The starting design is a nanobody modelled against 50S ribosomal protein L30, a component of the large ribosomal subunit, from a Deltaproteobacteria bacterium. All structures here, and every gain, loss or tie in binding, are estimated by computation rather than measured.

Target: MASLIKVTLKRSLSKCTERQRATLQGLGLRRRGGTKVLMDTREIRGMVVLMQHMLDVERFDGEDALRDSARLRKARASA

Starting nanobody: EVQLVESGGGLVQPGGSLRLSCAASGRNVDFDLMGWFRQAPGKGRELVASITGVNDNTYYPDSVEGRFTISRDNAKRMVYLQMNSLRAEDTAVYYCAALAFLSKDDPYNYWGQGTQVTVSS

Structure prediction before any mutation:
Amino acid sequence: MASLIKVTLKRSLSKCTERQRATLQGLGLRRRGGTKVLMDTREIRGMVVLMQHMLDVERFDGEDALRDSARLRKARASA
Amino acid sequence: EVQLVESGGGLVQPGGSLRLSCAASGRNVDFDLMGWFRQAPGKGRELVASITGVNDNTYYPDSVEGRFTISRDNAKRMVYLQMNSLRAEDTAVYYCAALAFLSKDDPYNYWGQGTQVTVSS
């Protein structure tokens, strides 16, 4: 069972320090609205916590999502 | 649209090796996660390998760890499964699968039609 996270950059990089930009680039995030899937490792989790004010993070099971992504569409109660 | 097509299946002796390929065609979509499933007769589909699209992090269940290797070539839109030290219990139809987020909350998954792998003396 692969424990994965989906991370989305929700804020502009214009006010980030060079170190903060490097952290986001290490996650593969380059512009607001960008979304990436990453393995939930200690290193990745540390980078995400450091930048959590700029990120939306959702955990999911990679096997279930590869099988049937429709479950991910129903993540929110409001429609 | 996006199509996944597997190839490389066949008949192989126990202890042998086989390399499966999965080609993506149609609309150019960046996959966030790719994987291989297998389905033996009378069984459900079982994940045997996955790889992330950003940093190539891989996952394998214990049943194939050390014997199977997933890899990808993003420029060619190919995913591979190298299967070594094959056993009779590896006999199954092998399916390529992929996941893409076309937008933040708009995920799609894709399946190939499968390729038969038979391990028999």

Both chains are numbered sequentially, without an antibody numbering scheme. The nanobody's CDR1 and CDR2 lie against the target's N-terminus and strands, while framework residues Phe37, Leu47 and Trp111 meet a target helix at Glu63, Leu66 and Arg67. CDR3 reaches from target Lys6 across to Ser69, Leu72 and Arg73. Every substitution is in the nanobody, and each variant is compared with the parent, the best design up to that point.

Q: True or false: Leu33→Phe + Tyr59→Trp + Pro107→His + Tyr108→Arg, spread over the three CDRs, strengthens predicted binding.

A: False; predicted binding gets weaker. Phe33 adds contact with target Ala2, but Trp59 loses the tyrosine's hydrogen bond to the target Met1 backbone. His107 keeps target Leu72 while giving up the proline's contacts with Ser69 and Arg73, and Arg108 also leaves target Arg73. The losses seem to outweigh the gain, though no single substitution can be blamed.

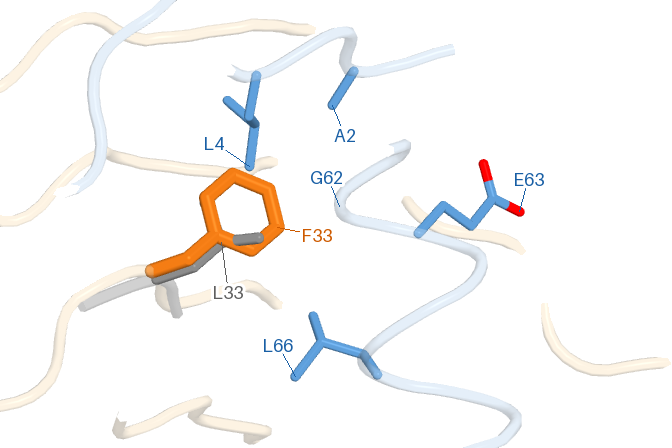
Leu33→Phe near target Ala2, Leu4, Gly62 and Leu66, with the old side chain gray, the new one orange and target residues blue. Dashes in these pictures mark polar contacts in a single prediction; only those that persist from model to model count as bonds in the text.

Q: Determine whether predicted binding rises after Tyr108→Glu in CDR3.

A: Yes, it rises. The tyrosine rests against target Arg73, whereas the glutamate only grazes Ser69. Nearby, binder Asp105 gains contact with target Lys74 and binder Asn109 bonds to the target Ala65 backbone, although binder Ala97 and Leu99 lose some packing. Glu108 forms no salt bridge, so the benefit may come from a resettled loop or from general attraction to this basic stretch of the target. This variant becomes the parent.

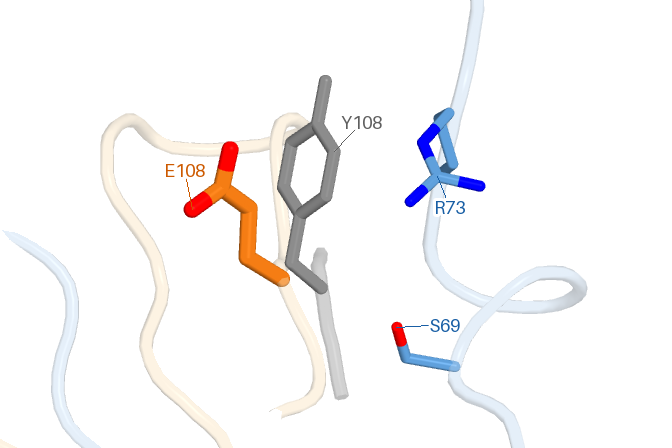
Tyr108→Glu with target Ser69 and Arg73.

Q: Which direction does predicted affinity move with Thr52→Val + Asn57→Ser + Lys104→Pro + Asn109→Thr, in CDR2 and CDR3?

A: Downward. Val52 and Ser57 both touch target Met39, but CDR3 gives up polar contacts. Pro104 cannot make the lysine's salt bridge to target Asp56, and binder Asp105 loses its own to target Lys6. Thr109 lacks the asparagine's hydrogen bonds to the backbone of target Leu66 and Ser69. These losses are plausible causes, but this variant cannot separate them.

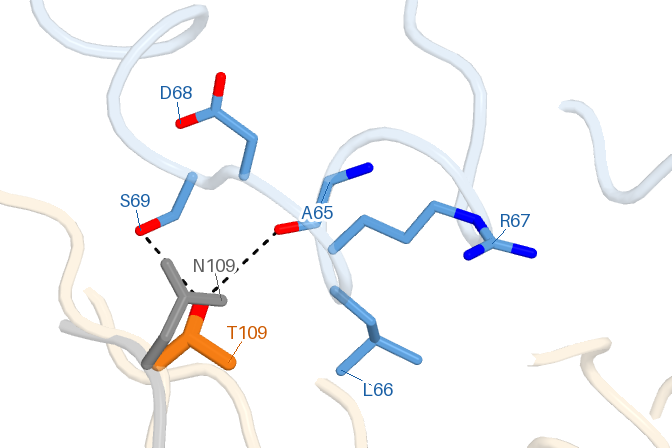
Asn109→Thr beside target residues Ala65 through Ser69.

Q: Is Asp105→Glu, in CDR3, expected to increase affinity?

A: No; a large decrease is expected. The aspartate forms a salt bridge with target Lys6 and lies against Lys74. Glutamate loses both and merely brushes target Arg76, and new hydrogen bonds elsewhere do not compensate. Since the charge is unchanged, the extra methylene probably carries the carboxylate out of position.

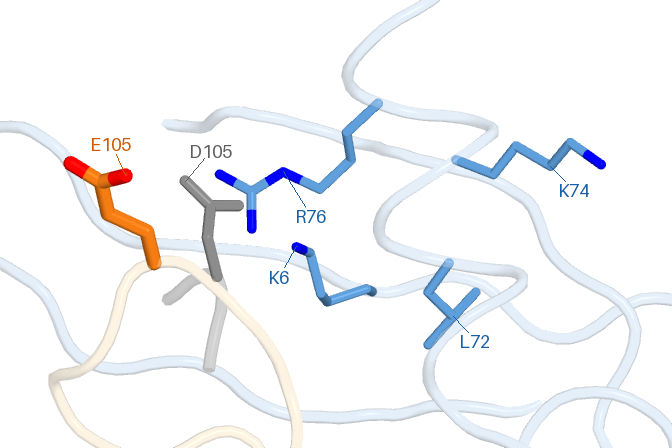
Asp105→Glu with target Lys6, Leu72, Lys74 and Arg76.

Q: True or false: Asn109→Asp, in CDR3, strengthens predicted binding.

A: False; predicted binding gets much weaker. The asparagine hydrogen-bonds to the backbone of target Ala65, Leu66 and Ser69. Aspartate holds on to Ser69 but loses the other partners and puts a negative charge near target Asp68. It has nearly the same shape, so the likely faults are repulsion and the missing amide NH2, which can donate to backbone carbonyls.

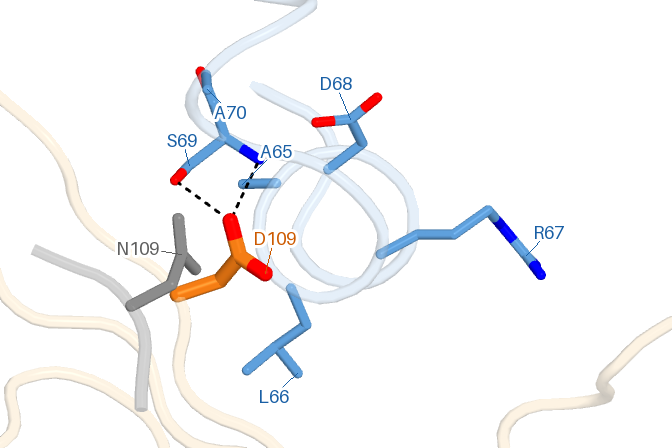
Asn109→Asp beside target residues Ala65 through Ala70.

Q: Determine whether predicted binding rises after Asp106→Glu in CDR3.

A: No, it falls. The aspartate makes only glancing contact with target Arg73, and the glutamate has no lasting partner. So small a change in contacts does not explain the decline.

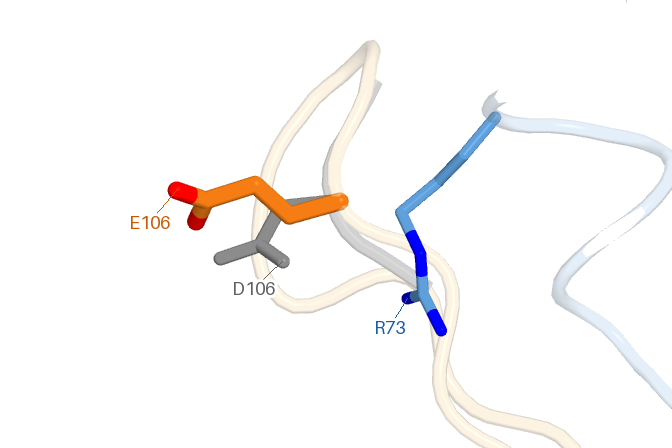
Asp106→Glu with target Arg73.

Q: Which direction does predicted affinity move with Met34→Glu in CDR1?

A: Nowhere; it stays about where it was. Either side chain is only marginally in contact with target Leu66. This position usually points into the nanobody's core, so a tie at the interface says little about whether the fold would tolerate a charge here. The parent is retained.

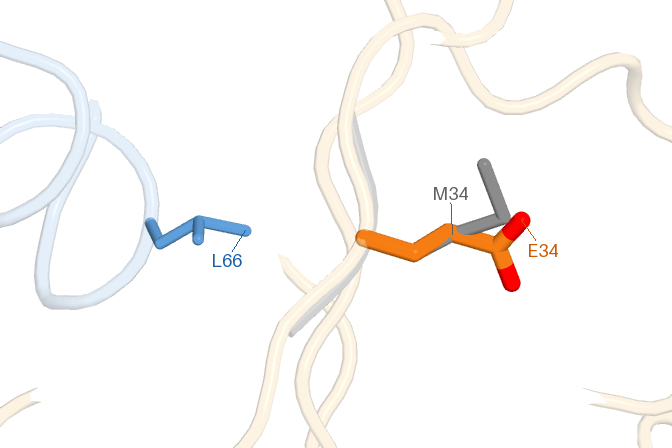
Met34→Glu with target Leu66.

Q: Is Ala98→Gln, at the base of CDR3, expected to increase affinity?

A: No; a large decrease is expected. The alanine sits just within reach of target Leu66, and with glutamine the complex can no longer be modelled reliably. A longer, polar side chain may crowd the base of the loop, but there are no trustworthy contacts to confirm this.

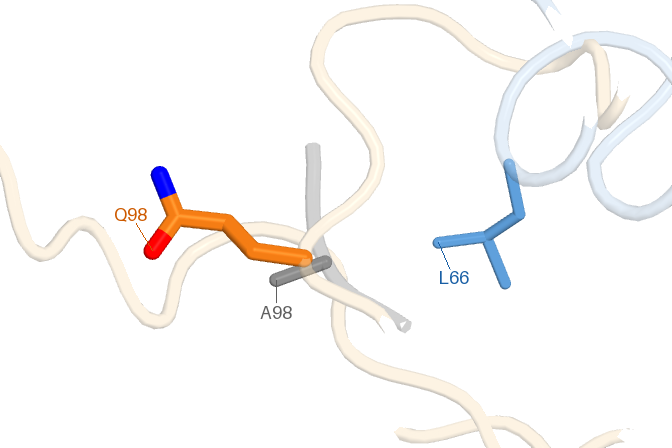
Ala98→Gln near target Leu66, with the variant overlaid on the parent's pose.

Q: True or false: Thr52→Val, in CDR2, strengthens predicted binding.

A: False; predicted binding is essentially unchanged. Threonine skims target Leu4, Val37 and Met39. The similarly shaped valine does the same and also brushes Leu38, while binder Val54 loses contact with target Lys36. Replacing a hydroxyl with a methyl apparently buries too little to matter, and the parent stays.

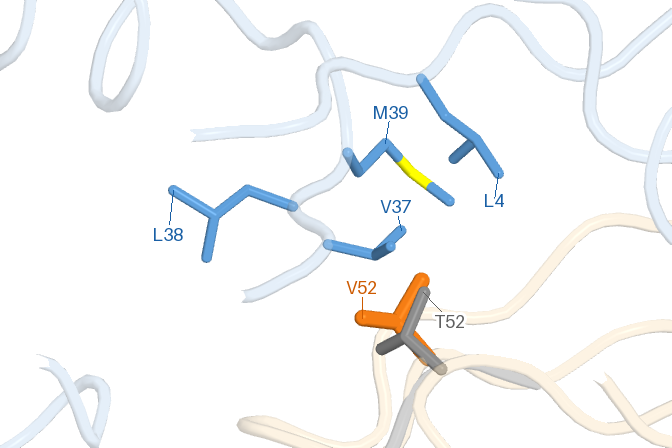
Thr52→Val with target Leu4, Val37, Leu38 and Met39.

Q: Determine whether predicted binding rises after Ala97→Tyr at the base of CDR3.

A: No, it falls sharply. The parent's alanine lightly touches target Leu66, and the tyrosine variant has no dependable binding arrangement. The likeliest reading is that there is no room for a ring so close to the target helix.

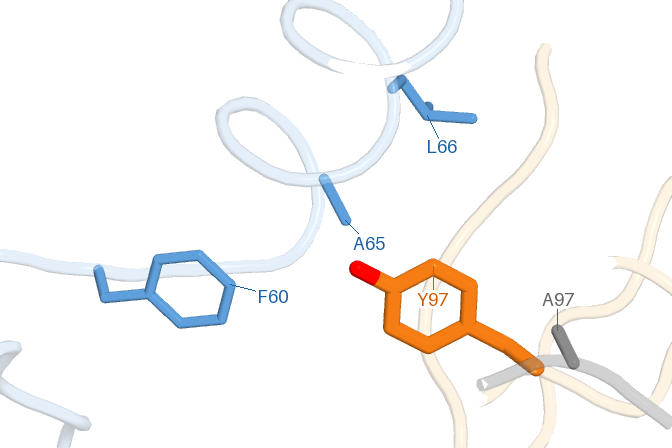
Ala97→Tyr with target Phe60, Ala65 and Leu66.

Q: Which direction does predicted affinity move with Leu33→Ile + Gly35→Met + Ala98→Met + Asp105→Glu, in CDR1 and CDR3?

A: Steeply downward. In the parent, Leu33 covers target Leu4, Gly62 and Leu66, Gly35 and Ala98 border that same Leu66, and Asp105 pairs with target Lys6. The variant's placement is too uncertain to yield new contacts. Asp105→Glu is already costly alone, and the methionines may add crowding, but each substitution's share is unknown.

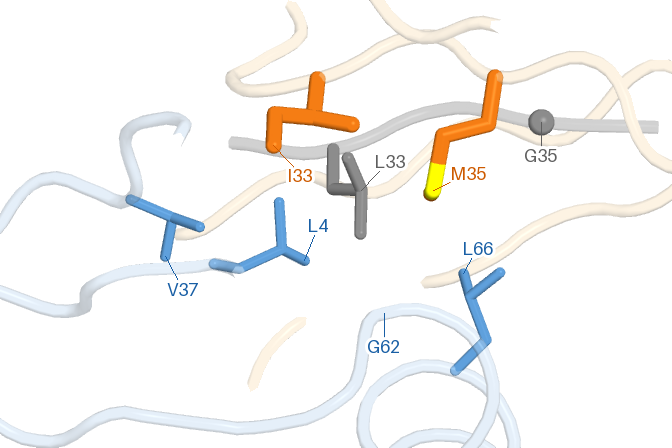
Leu33→Ile and Gly35→Met with target Leu4, Val37, Gly62 and Leu66.

Q: Is Gly35→Tyr, at the end of CDR1, expected to increase affinity?

A: No; a large decrease is expected. Glycine hardly reaches target Leu66, whereas tyrosine presses against it and hydrogen-bonds to the target Gly62 backbone. However, binder Leu33 shifts from those residues toward target Val37 and Phe60, and binder Phe37 loses target Arg67. The ring seems to win its contacts by displacing neighbours that fit better.

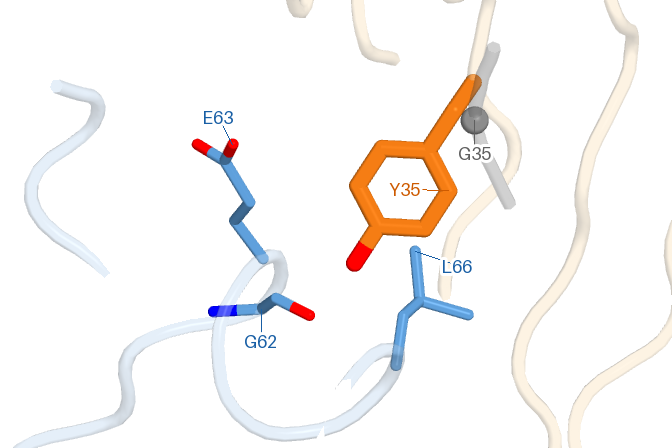
Gly35→Tyr with target Gly62, Glu63 and Leu66.

Q: True or false: Asn57→Ser, in CDR2, strengthens predicted binding.

A: False; predicted binding is about the same. Both small polar side chains lie against target Met39, which suggests that this contact does not need the amide. The parent is unchanged.

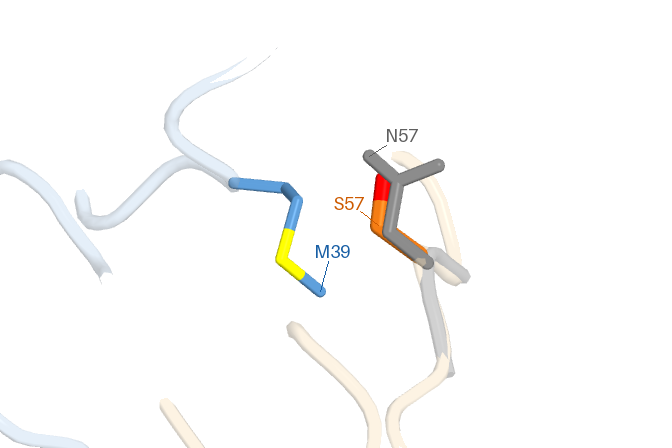
Asn57→Ser with target Met39.

Q: Determine whether predicted binding rises after Ser50→Leu in CDR2.

A: Yes, it rises. Serine scarcely reaches target Leu66, while leucine fits against Ala2, Gly62 and Leu66. It probably fills an open, largely nonpolar space. Tyr35 reaches some of the same target residues, but Leu50 does so without costing its neighbours any packing. This variant becomes the parent.

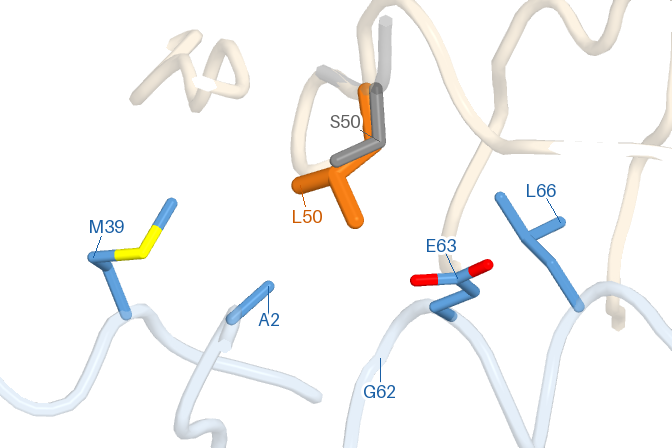
Ser50→Leu with target Ala2, Met39, Gly62, Glu63 and Leu66.

Q: Which direction does predicted affinity move with Lys104→Pro in CDR3?

A: Steeply downward. The parent's lysine touches target Thr8 and hydrogen-bonds through its backbone to target Lys6. With proline, no convincing complex emerges. Proline may constrain the loop unfavorably, yet it kept both contacts in the earlier combined variant, which also lost ground. The severity therefore seems to depend on the surrounding sequence.

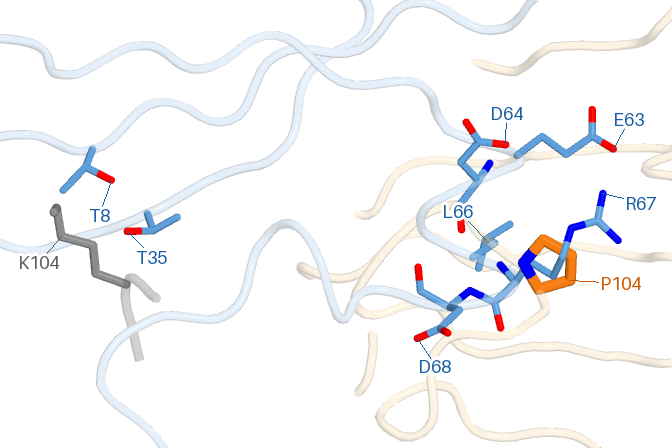
Lys104→Pro overlaid on the parent's pose, with target Thr8, Thr35 and nearby residues including Glu63, Leu66 and Arg67.

Q: Is Thr52→Glu + Gly53→Ala + Asn57→Ser + Asp106→Glu, in CDR2 and CDR3, expected to increase affinity?

A: Yes, an increase is expected. Glu52 exchanges the threonine's faint contacts for firmer packing against target Leu38, and Ser57 stays on target Met39. Neither Ala53 nor Glu106 has a steady partner. On an earlier parent, Asn57→Ser alone was neutral and Asp106→Glu alone was unfavorable. That hints at position 52 or 53, but neither of those substitutions is tested alone, so the credit belongs to the group. All four are kept.

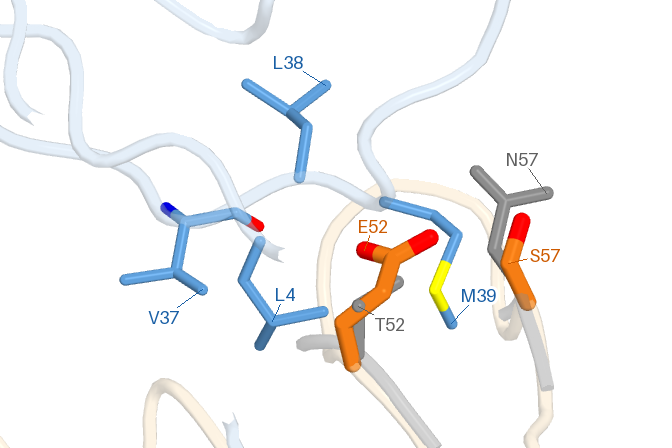
Thr52→Glu and Asn57→Ser with target Leu4, Val37, Leu38 and Met39.

This last variant is the best overall. It carries Ser50→Leu + Thr52→Glu + Gly53→Ala + Asn57→Ser + Asp106→Glu + Tyr108→Glu, and is predicted to bind far better than the starting design, with a confidently modelled interface.

Final nanobody: EVQLVESGGGLVQPGGSLRLSCAASGRNVDFDLMGWFRQAPGKGRELVALIEAVNDSTYYPDSVEGRFTISRDNAKRMVYLQMNSLRAEDTAVYYCAALAFLSKDEPENYWGQGTQVTVSS

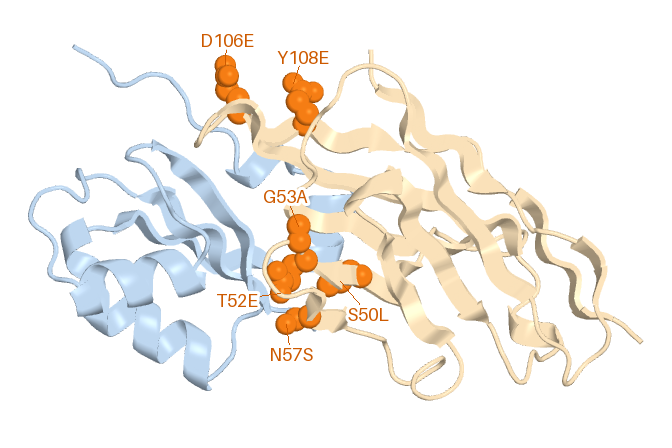
The final complex, with the target pale blue, the nanobody pale orange and side chains that differ from the start shown as orange spheres.

The predictions favor close nonpolar cover for target Leu66 and its surroundings, supplied by binder Leu33, Phe37 and Leu50. Binder Phe101 spans target Lys6, Val37 and Leu72, and Pro107 lies against target Ser69, Leu72 and Arg73, though neither is tested alone. Polar contacts appear to need precise chemistry: a short acid at binder position 105 for target Lys6, and a neutral amide at 109 for the target backbone around Ala65 to Ser69. Glutamate is preferred to tyrosine at binder position 108. CDR2 is more forgiving near target Leu38 and Met39, accepting several side chains at 52 and either asparagine or serine at 57.

The predictions disfavor bulk at binder positions 35, 97 and 98, proline at 104, a longer acid at 105, and a negative charge at 109 beside target Asp68. Added size is favored where it appears to fill a gap, as at 50, and leaves the existing contacts in place.